A phenylalanine, set in a β-strand near valines, a leucine and several polar residues, is the most distinctive residue of this site on the bacterial sporulation protein YabP. The binder designed against it is a nanobody (VHH). Every structure and change in binding described here is a computer prediction, not an experimental observation.

Target sequence: MEEKVRVKRPHRLNMEDRKRIDFTGITDVVSFDPVKVVLESDYGHITIKGEGLHVNRLSVEKGELDLDGRVDSVCYSEAGMKNKQDSFMSRLLR

Starting nanobody: QVQLVESGGGLVQVGGSLRLSCVVSGSVSSRPILGWYRQAPGKRREMVADILDTGVASYAGSVKGRFTISRDNAKKTSYLQMNNVKPEDTGVYYCRLVNDRQYWGQGTQVTVSS

Here is the predicted structure of the unmutated complex.
């Protein structure tokens, strides 16, 4: 494994009327159900809570996902970050 | 070019069981979500179950604990096991595939009789 300079995928979120969210920069879908969807991105986990949530379009290769339903919250977290990034964060805090 | 073909529908007695199958044919270029929706006469098509290529599944509240979705990625097939069926489960069941687009099957009729 050579040293990789990983280019983060551009990430965008476009929400319409709290009824639809279009995402770019999604690297995986961790879990979903009608009240909670958890996505991965290069900027962390994204937790969407709501009601009647369902996925209308998904391309993992293109990093695109369209979600429908009533959206109550969208929350980013650092959960699922790779172990090597913990090393960089330690150096950054110095 | 992508076709979804449902099978296994028919008449089933209240409390009985039925297994639906959906075979995907054609070229699919991404990791699709497979699912089942249903439509009763005079009602909107509603979600029944969805399943990721990883096997993670989601269910409508009305079928949770009674229905099970599964998939065989090598056979490009999804299954819906319907147990303890109720009269309100009557309707046309559609297979759904989601990637860059949505694809639907033609539907298979499930009729629950007493």
């Amino acid at each position: 494994m050579e040293e990789k300079v990983r280019v983060k995928r551009p990430h965008r979120l476009n929400m319409e009327d709290r009824k639809r969210i279009d995402f770019t920069g999604i690297t995986d879908v961790v879990s979903f159900d009608p009240v909670k969807v958890v996505l991965e991105s290069d900027y962390g986990h994204i937790t969407i809570k709501g009601e009647g949530l369902h996925v209308n379009r998904l391309s993992v290769e293109k990093g695109e996902l369209d979600l429908d339903g009533r959206v109550d919250s969208v929350c980013y977290s650092e959960a699922g970050m790779k172990n090597k990034q913990d090393s960089f964060m330690s150096r950054l805090l110095r | 070019q992508v076709q979804l073909v449902e099978s296994g529908g028919g008449l089933v007695q209240v409390g009985g069981s039925l297994r639906l199958s959906c075979v995907v044919s054609g070229s699919v270029s991404s990791r699709p979500i497979l699912g089942w929706y249903r439509q009763a006469p005079g009602k909107r098509r509603e979600m029944v179950a969805d399943i990721l290529d990883t096997g993670v599944a989601s269910y409508a509240g009305s079928v949770k604990g009674r229905f099970t979705i599964s998939r065989d990625n090598a056979k490009k097939t999804s299954y819906l096991q319907m147990n303890n069926v109720k009269p309100e489960d009557t309707g046309v069941y559609y297979c759904r595939l989601v990637n860059d687009r949505q694809y639907w099957g033609q539907g298979t009729q499930v009729t629950v009789s007493s």

Residues are numbered sequentially along each chain, not by an antibody scheme. In the starting model, the binder's CDR2 lies against the phenylalanine, target F32. CDR1 reaches target D28, V55, L58 and V60, while CDR3 follows the target from V55 to K62. Each candidate is made from and compared with the template, the best design so far.

What does S29→D do in the binder's CDR1? It is predicted to be neutral, and the template stays. Neither serine nor aspartate keeps a steady contact with the target. A hydrogen bond between binder R96 and target N56 disappears at no apparent cost.

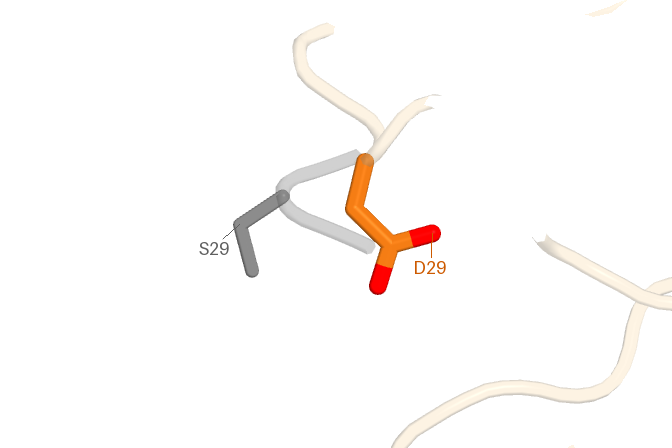
S29→D, with the old side chain gray and the new one orange; target residues, blue in the close-ups, are too distant to appear here. Each close-up shows one of several predicted models, with close polar atoms joined by dashes; the discussion ignores those that don't recur across predictions.

How does R31→L, also in CDR1, fare? Predicted affinity is higher, and this candidate becomes the template. The arginine forms a salt bridge with target D28 and rests against target V60, whereas the leucine has no lasting partner. Binder P32, however, now meets target L58. Removing the arginine may let the loop settle more favorably, even at the price of a salt bridge.

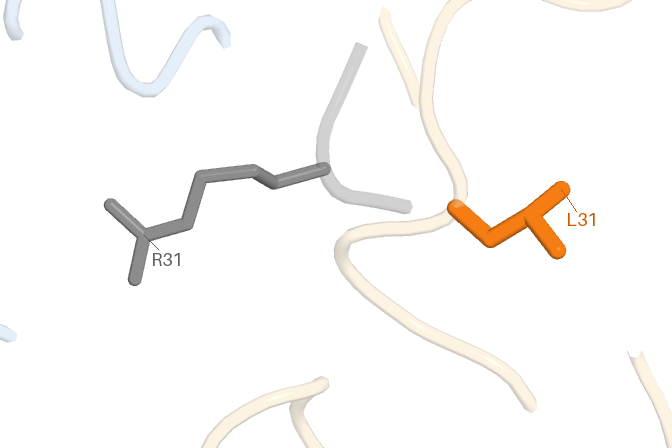
R31→L, with the old binder laid onto the new pose and no target residue near enough to draw.

What follows from I51→W + V56→M + N99→V? The combination is predicted to be strongly deleterious and is discarded. In the template, I51 grazes target F32, V56 packs against it, and N99 in CDR3 shares a backbone hydrogen bond with target L58. The candidate has no reliable pose, so its contacts are unknown and no single mutation can be blamed.

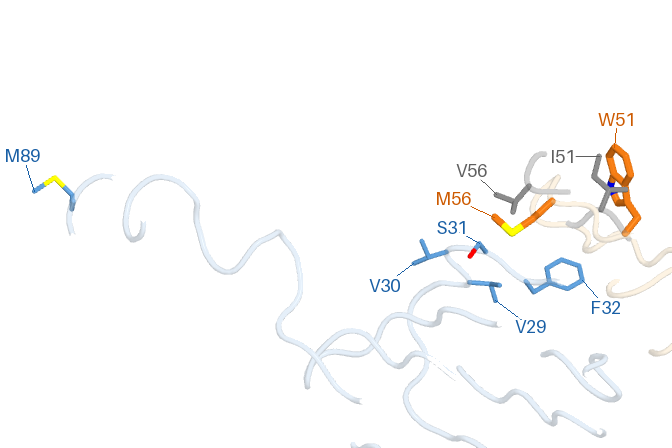
V56→M and I51→W, shown with target V29, V30, S31, F32 and M89.

What is the effect of S58→K in CDR2? It is expected to hurt badly, so serine stays. The serine sits against target F32 and hydrogen-bonds to its backbone, but with lysine the binder cannot be placed with confidence. A long, charged side chain probably does not fit where a small hydroxyl group approaches the strand so closely.

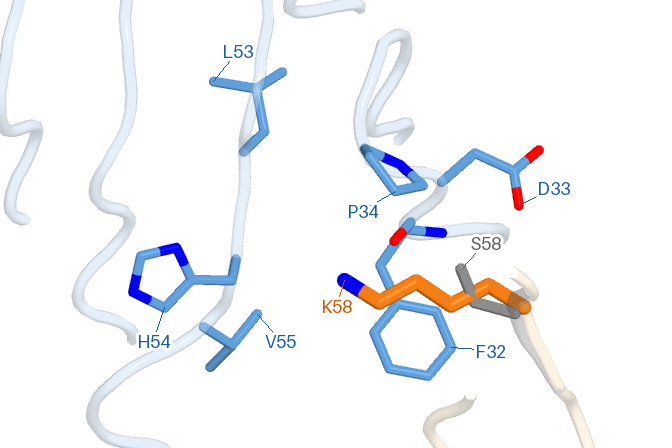
S58→K laid onto the template's pose, near target F32, D33, P34 and V55.

How does V98→D in CDR3 compare with the template? Predicted affinity is far lower, and valine is retained. It lies against target N56 and R57, while the aspartate candidate has no dependable pose. Although an acid might seem a good partner for arginine, this position probably needs to cover the strand, and burying a carboxylate is costly.

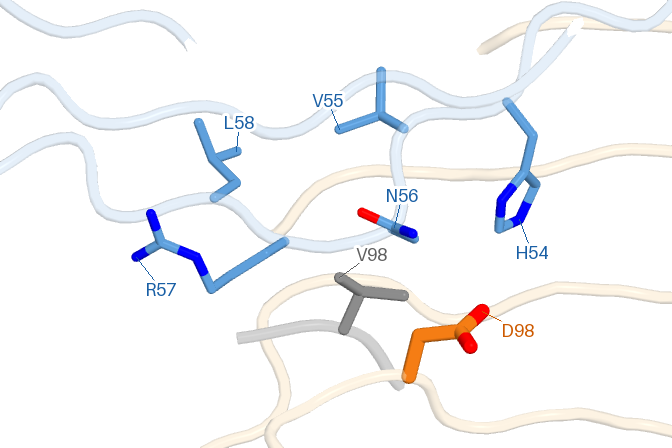
V98→D beside the target strand from H54 to L58.

What happens when D100→E lengthens an acidic side chain in CDR3? Predicted binding is essentially unchanged, and the template keeps aspartate. In this template, D100 forms a salt bridge with target R57. Glutamate instead touches and hydrogen-bonds to target S59, apparently an even exchange of polar contacts.

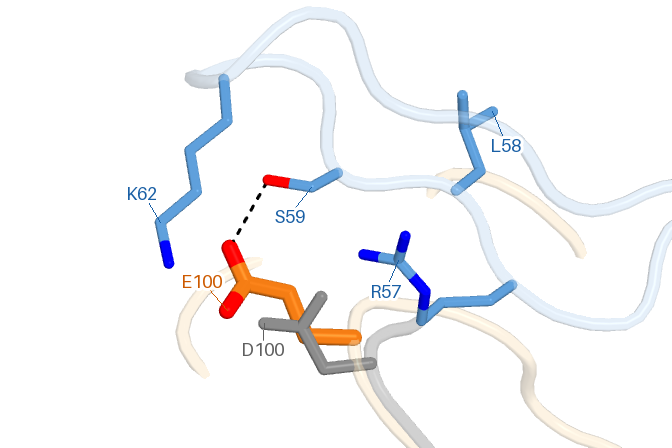
D100→E with target R57, L58, S59 and K62.

And what of D100→Y at the same position? It is predicted to diminish binding and is set aside. The salt bridge with target R57 gives way to glancing contact with target R57 and L58. Unlike glutamate, tyrosine supplies no replacement polar bond, which may explain the difference.

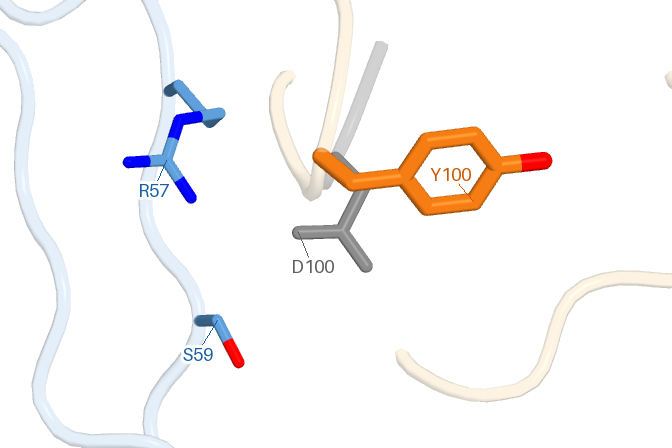
D100→Y with target R57 and S59.

What comes of D50→E + A57→T + D100→E? Together they are predicted to boost binding, and all three enter the template. In CDR2, residue 50 lies against target F32 both before and after, while T57 adds a faint contact with target D33 to the faint one with F32. In CDR3, E100 now holds the salt bridge with target R57 and also touches and hydrogen-bonds to target S59. Since D100→E alone is predicted to be neutral, the gain probably involves the CDR2 mutations, but this candidate cannot apportion the credit.

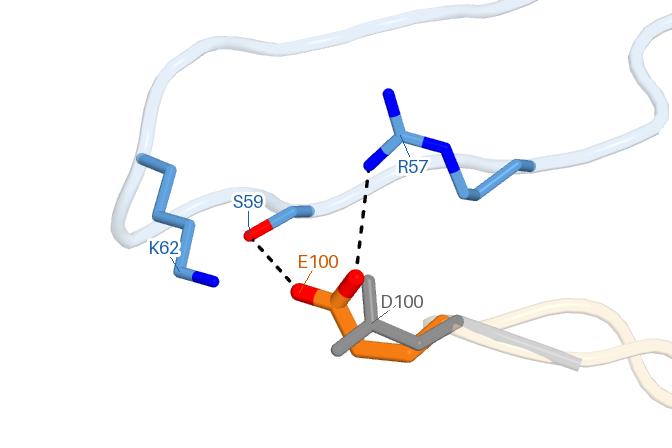
D100→E within the triple mutation, with target R57, S59 and K62.

What does reversing a charge with E50→K do? It is expected to hurt severely, and glutamate remains. E50 rests against target F32, whereas the lysine candidate finds no convincing pose. Both side chains are long and flexible, so the positive charge is a plausible cause, though no lost salt bridge with the target confirms it.

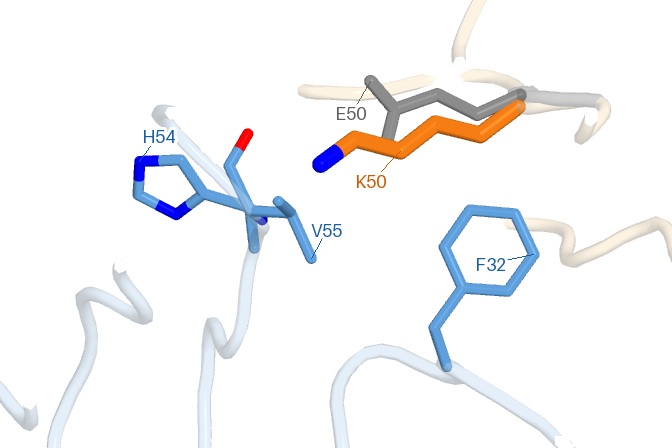
E50→K laid onto the template's pose, with target F32, H54 and V55.

How does the interface respond to L52→Y in CDR2? Predicted affinity falls sharply, so leucine is kept. It nestles against target V29 and F32, a nonpolar pair well suited to an aliphatic side chain. With tyrosine the pose becomes uncertain, perhaps because the larger, rigid ring cannot use the same space.

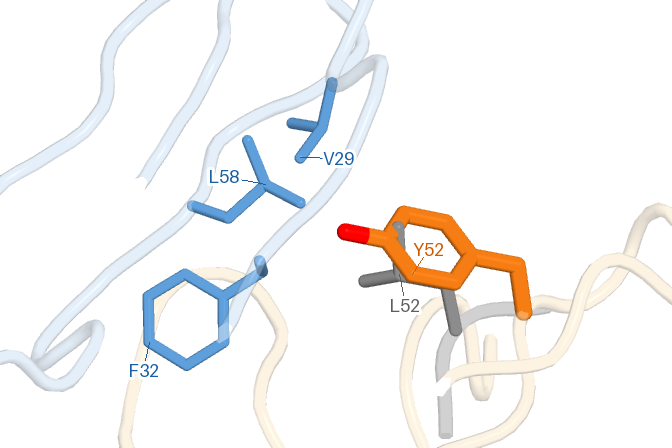
L52→Y with target V29, F32 and L58.

What about E50→Y, which puts a ring beside the target's phenylalanine? This candidate is far inferior by the score and is dropped. Tyrosine contacts target F32 just as glutamate does, but binder V56 loses its contact with that ring. The hydrogen bond from binder S58 to target D33 and the salt bridge from binder E100 to target R57 also vanish, suggesting that the extra bulk displaces the binder.

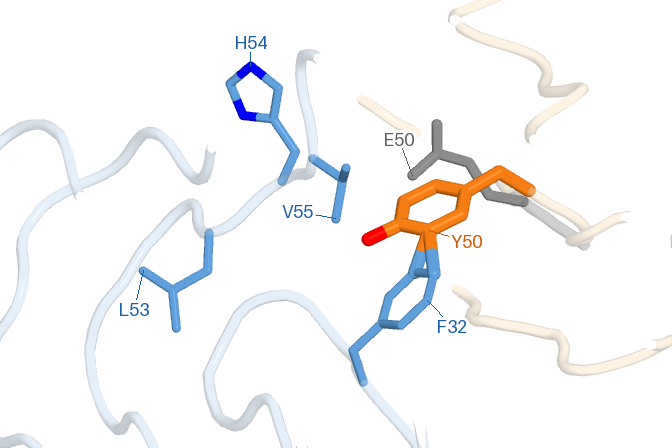
E50→Y with target F32, L53, H54 and V55.

How do the conservative mutations L52→I + T57→S + Y59→F turn out? As a set they are predicted to be highly deleterious, and none is carried forward. I52 still meets target V29 and F32, S57 still brushes target F32 though no longer D33, and F59 skims target D33 and P34 as tyrosine does. These small differences do not explain so large a loss.

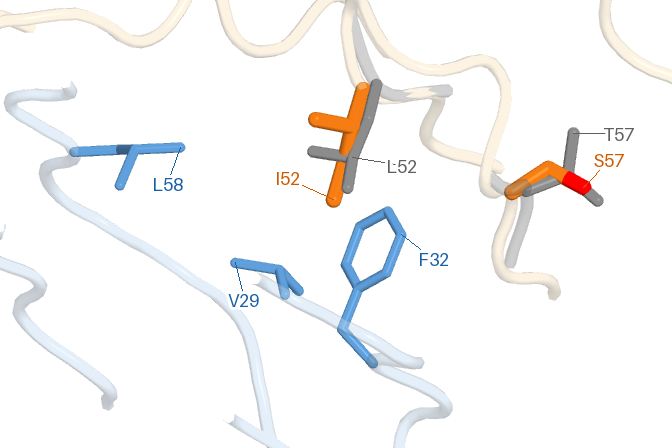
L52→I and T57→S with target V29, F32 and L58.

What happens when E50→D restores the starting residue? Predicted affinity is lower, so E50 stays. Aspartate still reaches target F32, but hydrogen bonds from binder S58 to target D33 and from binder Q102 to target N56 are lost. This reversal isolates one member of the earlier triple mutation and shows that glutamate contributes in this template. Its extra methylene may let the surrounding interface sit more comfortably.

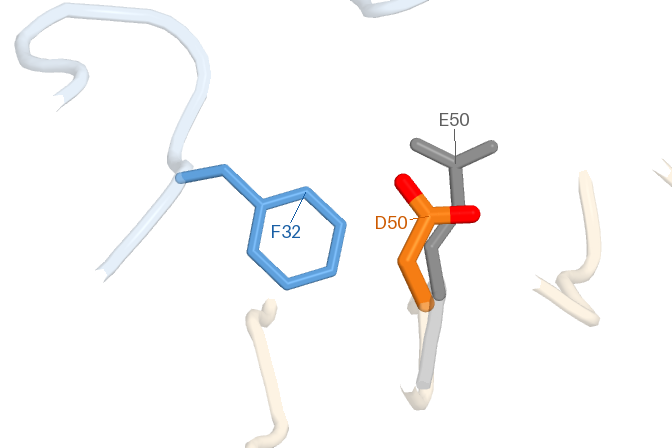
E50→D beside target F32.

What is the result of V56→A in CDR2? It is predicted to diminish binding greatly, and valine is retained. Valine presses against target F32, while alanine makes no steady contact. The hydrogen bonds from binder S58 to target D33 and binder Q102 to target N56 again disappear. Valine's branches probably help enclose the ring and steady the pose.

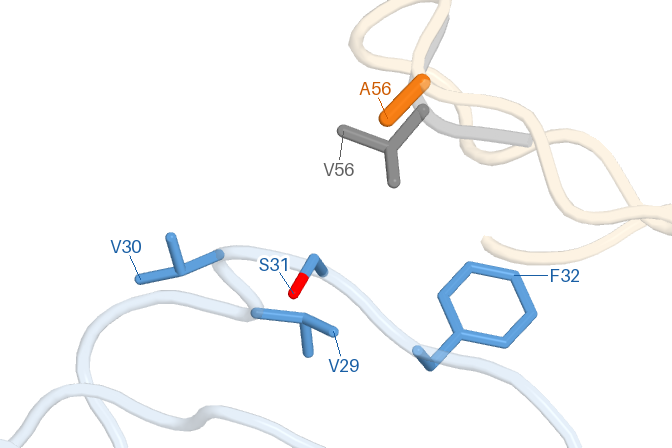
V56→A with target V29, V30, S31 and F32.

How does P32→F in the binder's CDR1 perform? It is expected to hurt a great deal and is not adopted. Proline touches target L58, and the new phenylalanine touches both L58 and V60, so the contacts do not account for the loss. Proline's constrained backbone may matter more to the loop than added nonpolar surface.

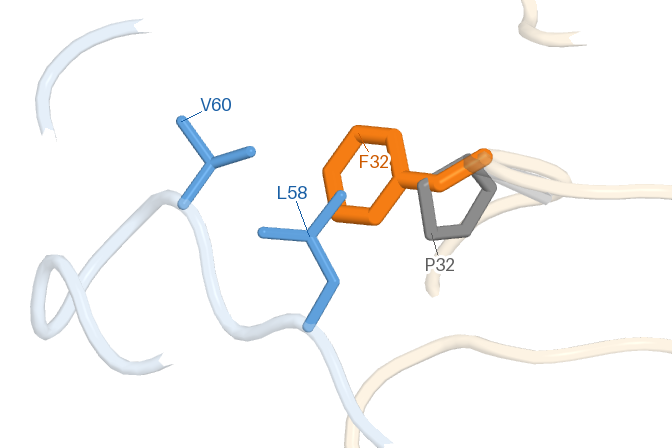
Binder P32→F with target L58 and V60.

What does N99→F do in CDR3? Predicted affinity is much lower, and asparagine stays. N99 pairs its backbone with that of target L58, which the phenylalanine only grazes. Binder E100 takes over that bond and binder Q102 gains a backbone bond to target N56, while binder V98 loses its contact with N56. In CDR2, V56 leaves target F32, and S58 touches target D33 without its hydrogen bond. CDR3 seems to slip along the target strand, suggesting that a side chain can matter even where the bond runs through the backbone.

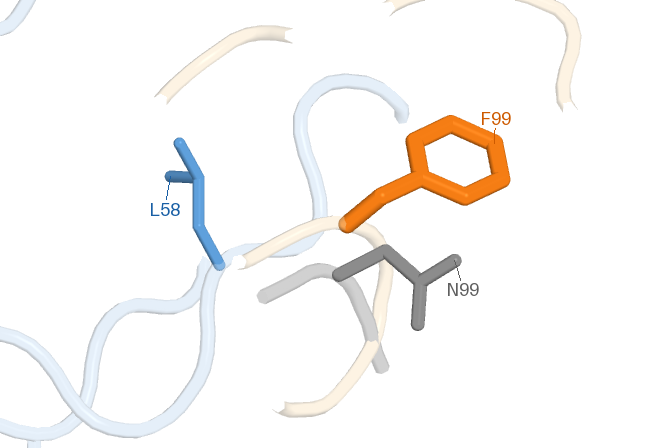
N99→F beside target L58.

Where does I33→P + E50→T + R96→K lead? The candidate is far inferior by the score and is discarded. In the template, I33 contacts target V55 and L58, E50 contacts target F32, and R96 hydrogen-bonds to target N56 and the backbone of V55. With all three CDRs altered, no trustworthy pose emerges, and the individual effects cannot be separated.

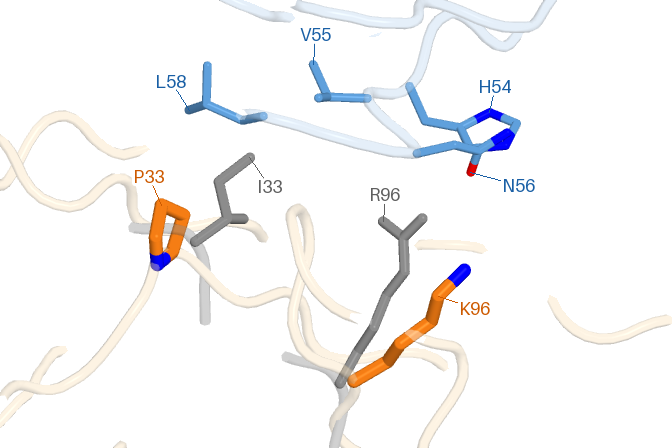
R96→K and I33→P laid onto the template's pose, with target H54, V55, N56 and L58.

What does moving a methyl branch with I33→L do in CDR1? It is predicted to be beneficial, and the candidate becomes the template. Isoleucine contacts target V55 and L58, whereas leucine spans target V55 and F32. Binder E100 gains a salt bridge with target K62, while binder R96 and Q102 lose their hydrogen bonds to target N56. Nonpolar packing across the two strands, together with the new salt bridge, may outweigh those losses.

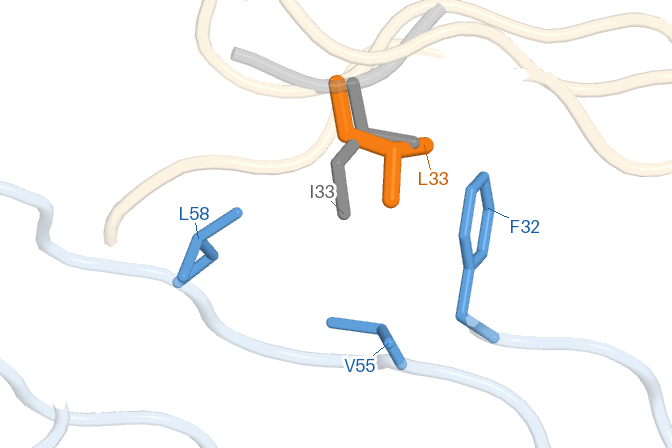
I33→L with target F32, V55 and L58.

This candidate is the best design overall. It carries R31→L + I33→L + D50→E + A57→T + D100→E, its modelled interface is confident, and its predicted affinity is far higher than that of the starting nanobody.

Final nanobody: QVQLVESGGGLVQVGGSLRLSCVVSGSVSSLPLLGWYRQAPGKRREMVAEILDTGVTSYAGSVKGRFTISRDNAKKTSYLQMNNVKPEDTGVYYCRLVNERQYWGQGTQVTVSS

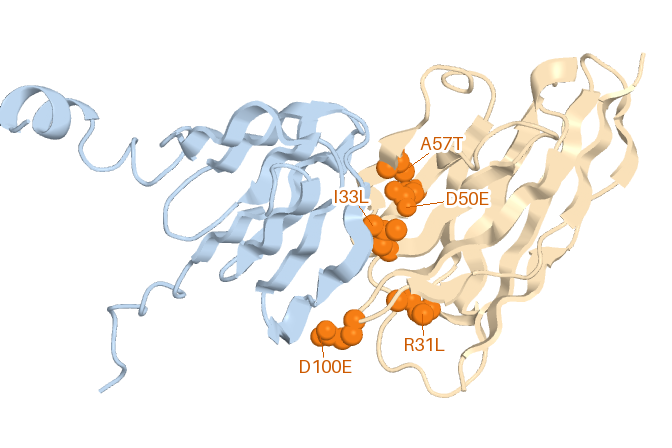
The whole final complex, with the target pale blue, the binder pale orange and the side chains that differ from the start as orange spheres.

The predictions favor a binder that surrounds target F32 with closely fitted side chains: leucine at binder positions 33 and 52, valine at 56, glutamate at 50, and a small serine at 58 that also hydrogen-bonds to target D33. Framework M47 extends this patch to target P34.

Along the other target strand, they favor binder P32 against target L58, a nonpolar V98 over target V55 to R57, and N99 paired with the backbone of target L58, while binder R96 bonds to the backbone of target V55. An acid at binder position 100 suits target R57, S59 and K62, although target E64 brings a like charge close. At binder position 31, leucine is preferred to arginine despite making no steady contact.

The changes to avoid in the binder, by these predictions, are aromatic rings at 32, 50, 52, 99 or 100, lysine at 50 or 58, aspartate at 98, and shorter side chains at 50 or 56.